Designing a minibinder against an Actinomycetota phosphoribosyltransferase domain-containing protein

Target sequence: MNLFIKEDFISHAGLPLTWKVECDALSDNDYQALAKIVSEKITFRDVKGIPRGGIPFEKALKKYCTNNINDPLLIADDVYTTGTSMREVYEDGAIGIVVFARNEIQDDWIKAIWQISI

Starting binder sequence: MKLSEDQKTYLEEQLYKLEVIIKGPGKPSENLIELVVKSAIHGNPWLGGKKLFSPEEYIKDVEKILRKKDADYIDEFLASLKKFARKYKKENFN

Every structure and binding verdict here comes from a computed prediction of the interface, not from measurement.

1. Q: In brief, what is the predicted binding consequence of the binder swaps Y16N/P25I/E34D/L35F? A: A steep decline from the starting design, which remains the baseline. In that design, binder L35 sits against target L3, F4, F100 and W114, binder E34 rests on target F4, and binder Y16 hydrogen-bonds to target E40. Phenylalanine may crowd the site that leucine fills, but the variant has no reliable modelled pose to show this.

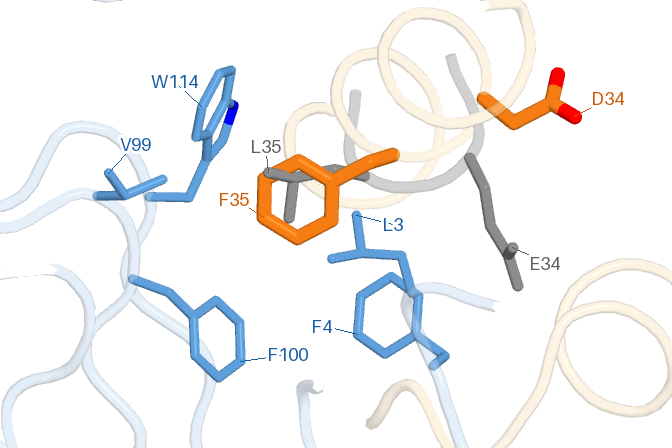
Binder swaps L35F/E34D beside target L3, F4, F100 and W114, with old side chains in gray, new ones in orange and target residues in blue. Here and below, any dashes link polar atoms that lie close in one sampled model; a bond that most other predictions lack is treated as absent in the text.

2. Q: Is the Y16R/L32A/L35I/G43P variant predicted to bind the target worse? A: Yes, far worse. Binder L32 and L35, both on helix 2, lie against target W114 in the baseline. Alanine shortens one and isoleucine reshapes the other, which plausibly loosens the nonpolar packing around that ring. The new contacts cannot be placed with confidence.

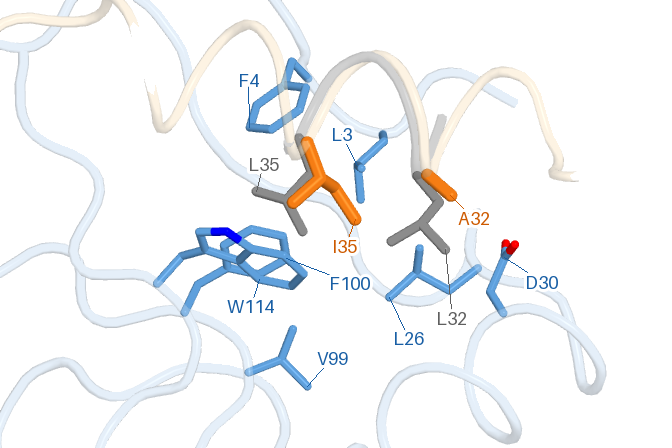
Binder swaps L35I/L32A near target L3, F4, D30, F100 and W114.

3. Q: Would I21F/P25Y/L32N/S39L make a stronger or a weaker candidate for binding? A: Much weaker, the prediction suggests. Binder I21, L32 and S39 all touch target W114 in the baseline. Enlarging two of them and making the leucine polar could spoil that fit, though no trustworthy complex emerges to confirm it.

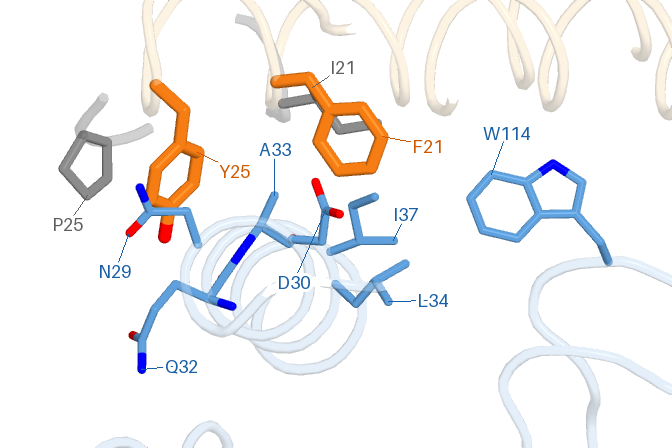
Binder swaps I21F/P25Y near target N29, A33, I37 and W114.

4. Q: Does V20W/L35I/V36F/G43Q bring about stronger predicted binding than the baseline's? A: No, it weakens sharply. Binder V20 normally meets K36 and I37 on a target helix, and binder V36 meets target W114. Large aromatic rings may not fit where these valines do, but the variant's placement is too uncertain to single out a swap.

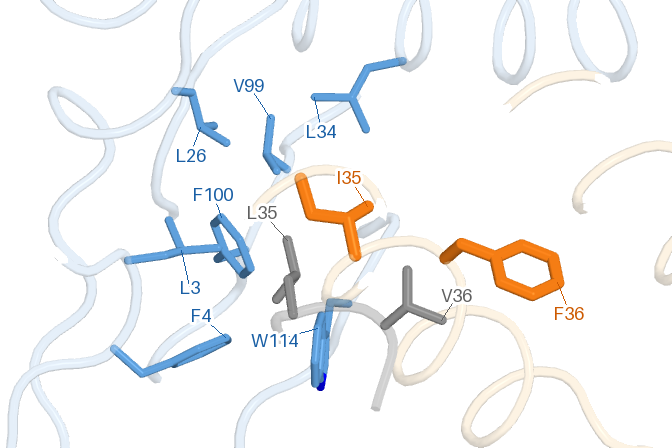
Binder swaps L35I/V36F near target L3, F4, F100 and W114.

5. Q: Would you expect Y16E/N31Q/K38Q/S39D to help this binder engage the target? A: No, it is predicted to hinder engagement severely. In the baseline, binder N31 hydrogen-bonds to the backbone of target M1, L3 and A25, an arrangement likely to depend on side-chain length. The swaps also put acids where the binder faces target E40 and W114, risking repulsion and a buried charge. With no dependable pose, these remain inferences.

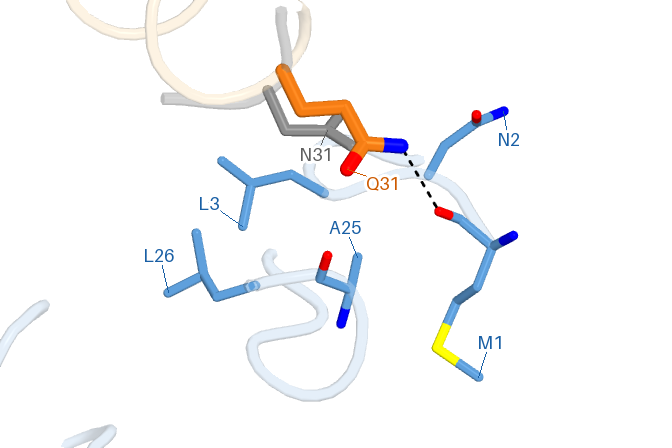
Binder swap N31Q near target M1, L3 and A25.

6. Q: Does V20I/H42F/N44D/E57Q impair predicted binding? A: No, it improves it, and this variant becomes the baseline. Binder I20 keeps valine's contacts with target K36 and I37, perhaps filling the space better with its extra carbon. Binder F42 gives up histidine's packing on target I118 and only grazes target I116, while binder positions 44 and 57 still lack a lasting contact. Elsewhere, binder G49 gains a backbone-to-backbone hydrogen bond with target S117. No single swap can take the credit.

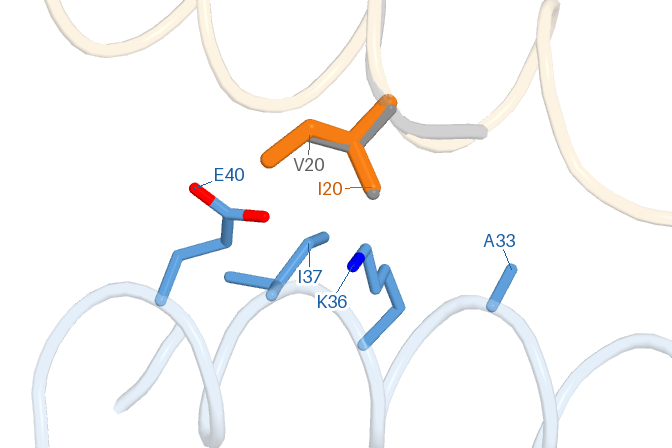
Binder swap V20I near target A33, K36, I37 and E40.

7. Q: What does K17L/N31K/G48V/F93L do to predicted binding? A: A large decline. Binder K17 lies along target I37, I113 and W114 and hydrogen-bonds to the I113 backbone, which a leucine side chain cannot do. Lysine is also probably too long to reproduce the bonds of binder N31. The model finds no convincing bound arrangement.

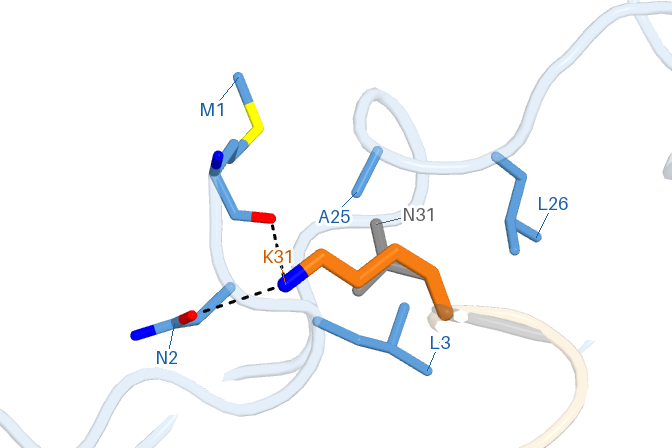
Binder swap N31K near target M1, L3 and A25.

8. Q: Is the Y16F/G24M/G26V/K89A variant expected to bind worse? A: No, better, and it is carried forward as the baseline. Binder F16 loses tyrosine's hydrogen bond to target E40 but packs against target E40 and K41. In the binder loop, two glycines with little or no contact give way to M24, which reaches target Q32 and A33, and V26, which rests on target N29. Binder I20 adds contact with target E40, while binder A89 has no steady partner. The added packing may outweigh the loss of backbone hydrogen bonds from binder P25 and K27 to target N29, and from binder G49 to target S117.

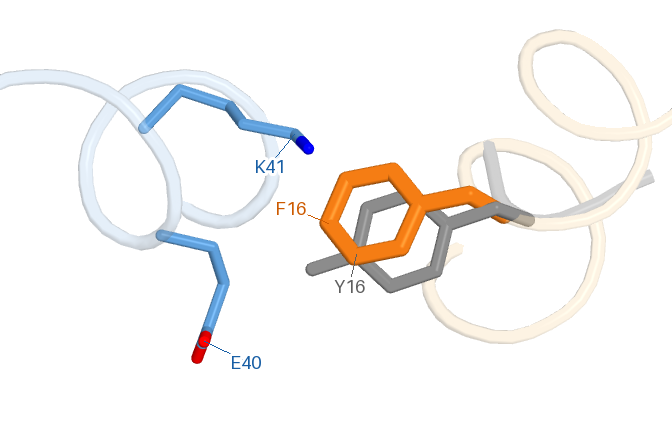
Binder swap Y16F near target E40 and K41.

9. Q: Would K17L/M24Y/N31V/E34W be a stronger or a weaker candidate? A: Far weaker, by prediction. Leucine and valine remove the polar groups that binder K17 and N31 offer to the target backbone, and tryptophan adds bulk where binder E34 meets target F4. Any of these could matter, since the variant's pose is unresolved.

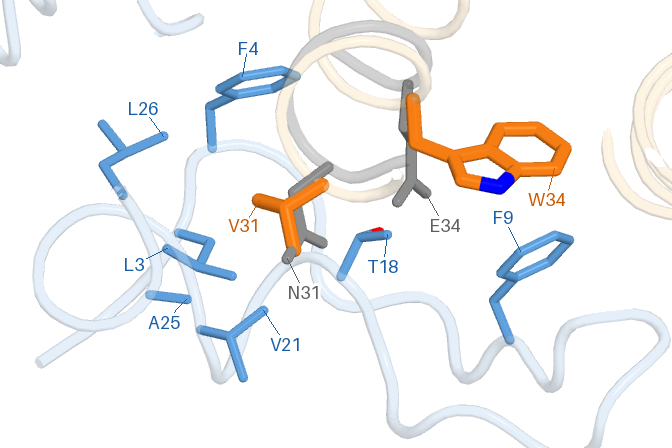
Binder swaps N31V/E34W near target L3, F4, A25 and L26.

10. Q: Does K17R/V26S/K51H/F93L bring about stronger binding than the baseline's? A: No; predicted binding roughly matches the baseline, which stays. Binder R17 keeps lysine's packing and its bond to the target I113 backbone, suggesting that either long, basic side chain serves. Binder S26 only brushes target N29, and binder residue 93 moves from target I118 to W19. Binder K27 regains its bond to target N29 and binder E13 forms a salt bridge with target K41, without net benefit.

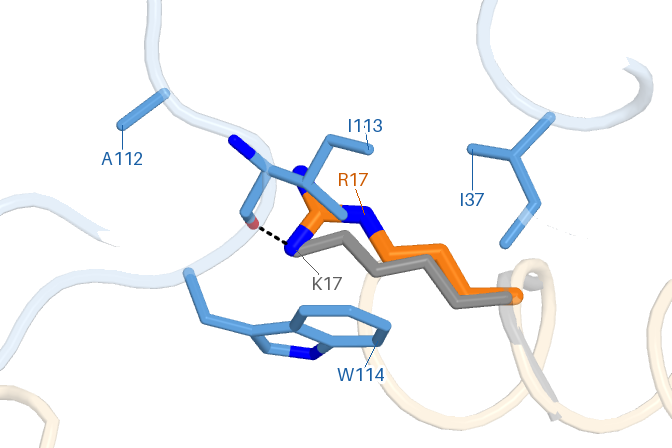
Binder swap K17R near target I37, I113 and W114.

11. Q: Would you expect K2E/F16R/N31K/F42H to help engagement? A: No, it should hinder it, according to the prediction. The binder shifts, and its K31 merely skims target E22 and L26, losing asparagine's bonds to the target backbone. Binder R16 forms a salt bridge with target E40 and binder H42 leans on target I116, but these apparently fail to compensate.

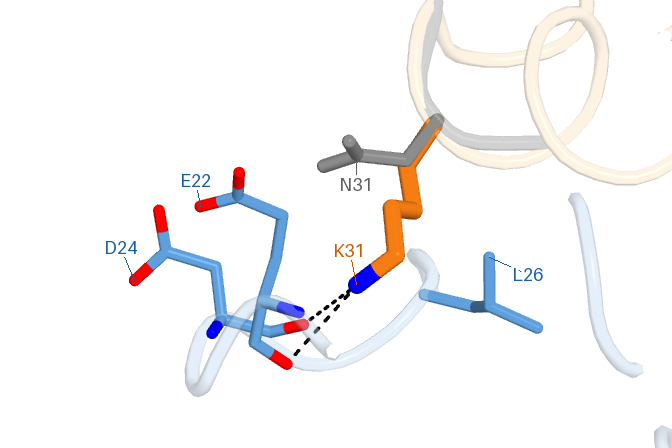
Binder swap N31K near target E22, D24 and L26, with the old binder laid onto the new pose.

12. Q: Does F16R/M24R/V26T/K51R impair binding? A: No; predicted binding is left about intact, and the baseline is kept. Binder R16 loses phenylalanine's hold on target E40 and K41. Binder R24 and T26 preserve the loop's packing, and both hydrogen-bond to target N29, as does the backbone of binder K27. Gains in the loop may offset the loss at position 16.

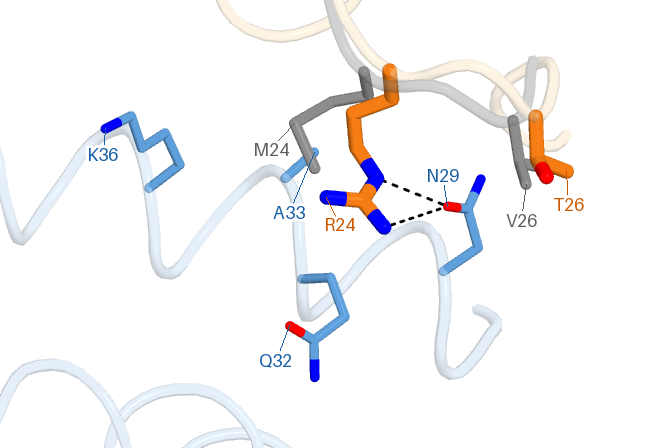
Binder swaps M24R/V26T near target N29, Q32 and A33.

13. Q: How would you sum up the predicted effect of F16R/I20G/N31E/L35H on binding? A: A major decline. Glycine removes the binder I20 side chain from target K36, I37 and E40 and may destabilize helix 1. Glutamate lacks the donor group of binder N31, and histidine brings polarity to the hydrophobic site of binder L35. No credible pose is available to separate these possibilities.

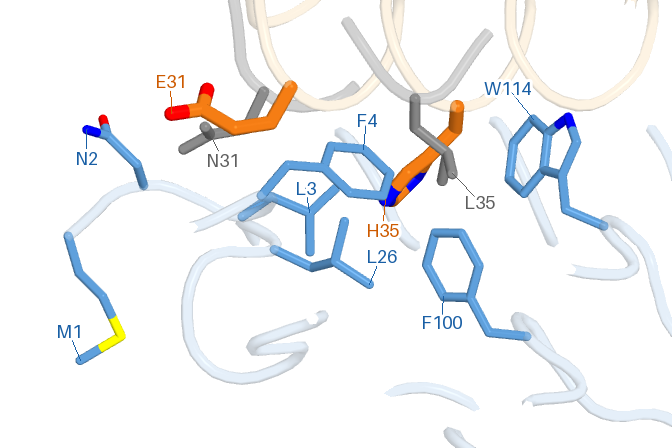
Binder swaps L35H/N31E near target M1, L3, F4, F100 and W114.

14. Q: Is the N31Q/L47I/K51T/Y88Q variant predicted to bind worse? A: Yes, much worse. Binder Q31 still bonds to the backbone of target M1 and L3 but misses target A25. The pose moves, separating binder I21, L32 and E34 from target W114, L26 and F4 respectively, despite new hydrogen bonds to target W114 and S117. The other swapped positions had little or no contact, so glutamine's extra length is the likeliest cause, though it is not tested alone.

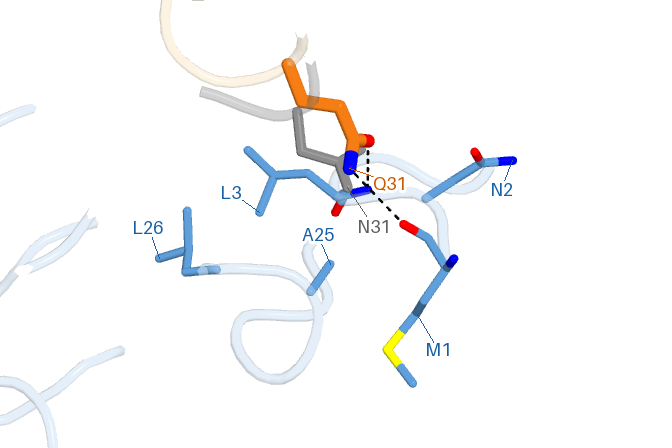
Binder swap N31Q near target M1, N2, L3 and A25.

15. Q: Would V26T/L32I/S39V/G43Q make a stronger or a weaker candidate? A: Far weaker, it seems from the model. Binder I32 keeps target L26 and D30 but loses leucine's contact with target W114, and binder K38 lets go of target I116. Binder V39 touches both of those target residues, while binder T26 and Q43 change little. Leucine's shape may matter, but these modest changes do not fully explain so large a drop.

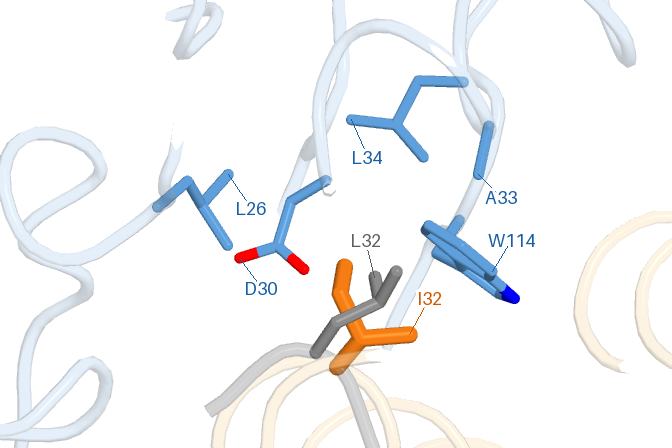
Binder swap L32I near target L26, D30 and W114.

16. Q: Does Q14V/F16A/K17Y/E34M yield stronger binding than the baseline's? A: No, computed binding weakens greatly. Valine cannot make the hydrogen bond from binder Q14 to target W114, alanine offers target E40 and K41 little surface, and tyrosine is a poor mimic of the flexible binder K17. These are plausible costs only, as the complex cannot be modelled reliably.

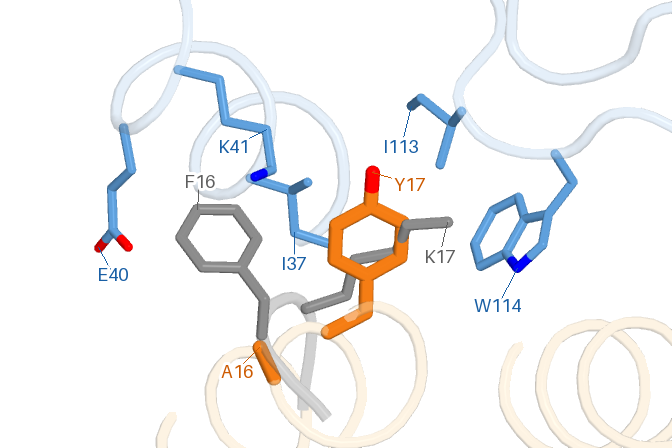
Binder swaps K17Y/F16A near target I37, E40, K41, I113 and W114.

17. Q: Should I21L/V26L/E34L/F42M help the binder engage the target? A: No, it is expected to hinder engagement badly. Binder L21 touches target A33 in place of target I37 and W114, binder L34 and M42 have no stable contact, and binder L26 stays on target N29. In the altered pose, binder N31 loses its bonds to target L3 and A25, which suggests that swaps elsewhere can dislodge an unchanged anchor.

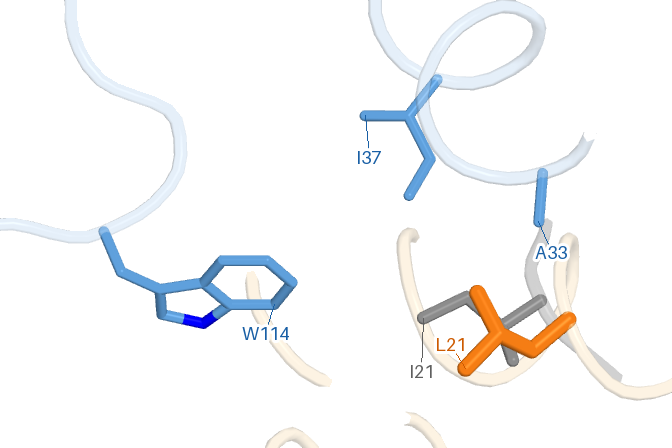
Binder swap I21L near target A33, I37 and W114.

18. Q: Does F16D/L35W/K38L/G49A impair binding? A: Yes, predicted binding is heavily impaired. Binder W35 retains leucine's partners and adds target I116, but binder D16, L38 and A49 make no persistent contact. The binder repositions, its I21 leaving target W114 and its N31 losing bonds to target L3 and A25. The bulky tryptophan may be wedging the surfaces apart.

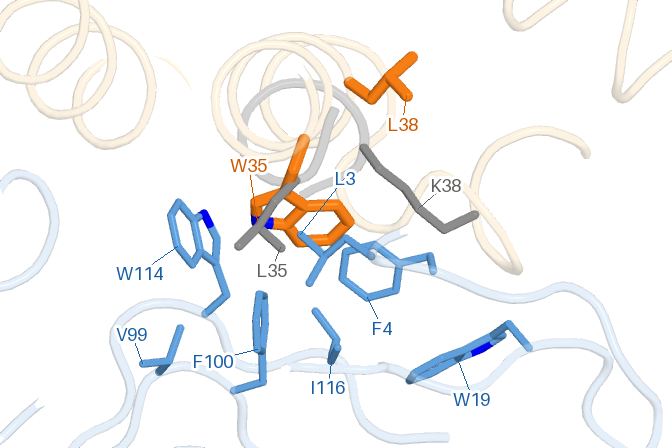
Binder swaps L35W/K38L near target L3, F4, W19, F100, W114 and I116.

The best design is variant 8, which combines V20I/H42F/N44D/E57Q with Y16F/G24M/G26V/K89A. It has a confidently modelled interface and is predicted to bind far better than the starting design.

Final binder sequence: MKLSEDQKTYLEEQLFKLEIIIKMPVKPSENLIELVVKSAIFGDPWLGGKKLFSPEQYIKDVEKILRKKDADYIDEFLASLKKFARKYAKENFN

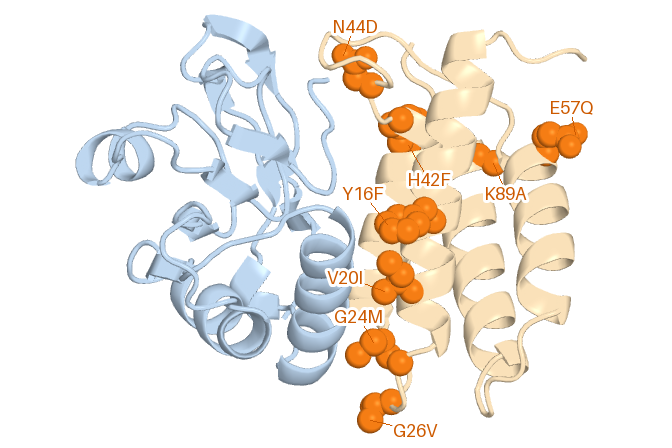
The whole final complex, with the target in pale blue, the binder in pale orange and side chains that differ from the start as orange spheres.

The predictions favor a binder that surrounds target W114 closely, using binder I21, L32, L35 and V36 for aliphatic packing, a small S39, and Q14 for a hydrogen bond. They also favor two polar anchors to the target backbone: asparagine at binder position 31, and lysine or arginine at 17. Binder E34 and K38 lay their long side chains against target F4.

Along the target helix that runs through N29 to K41, the preferred binder carries F16, I20, M24 and V26. This edge appears more forgiving, since a variant with arginine at 16 and 24 and threonine at 26 fares about as well.

The predictions argue against replacing binder N31, putting leucine or tyrosine at 17, or adding bulk or polarity around target W114. Even I21L, L32I and L35I, which only move a branch point, appear solely in variants predicted to be far worse. Because swaps always come in groups, these are patterns across variants, and the effect of any one swap remains an inference.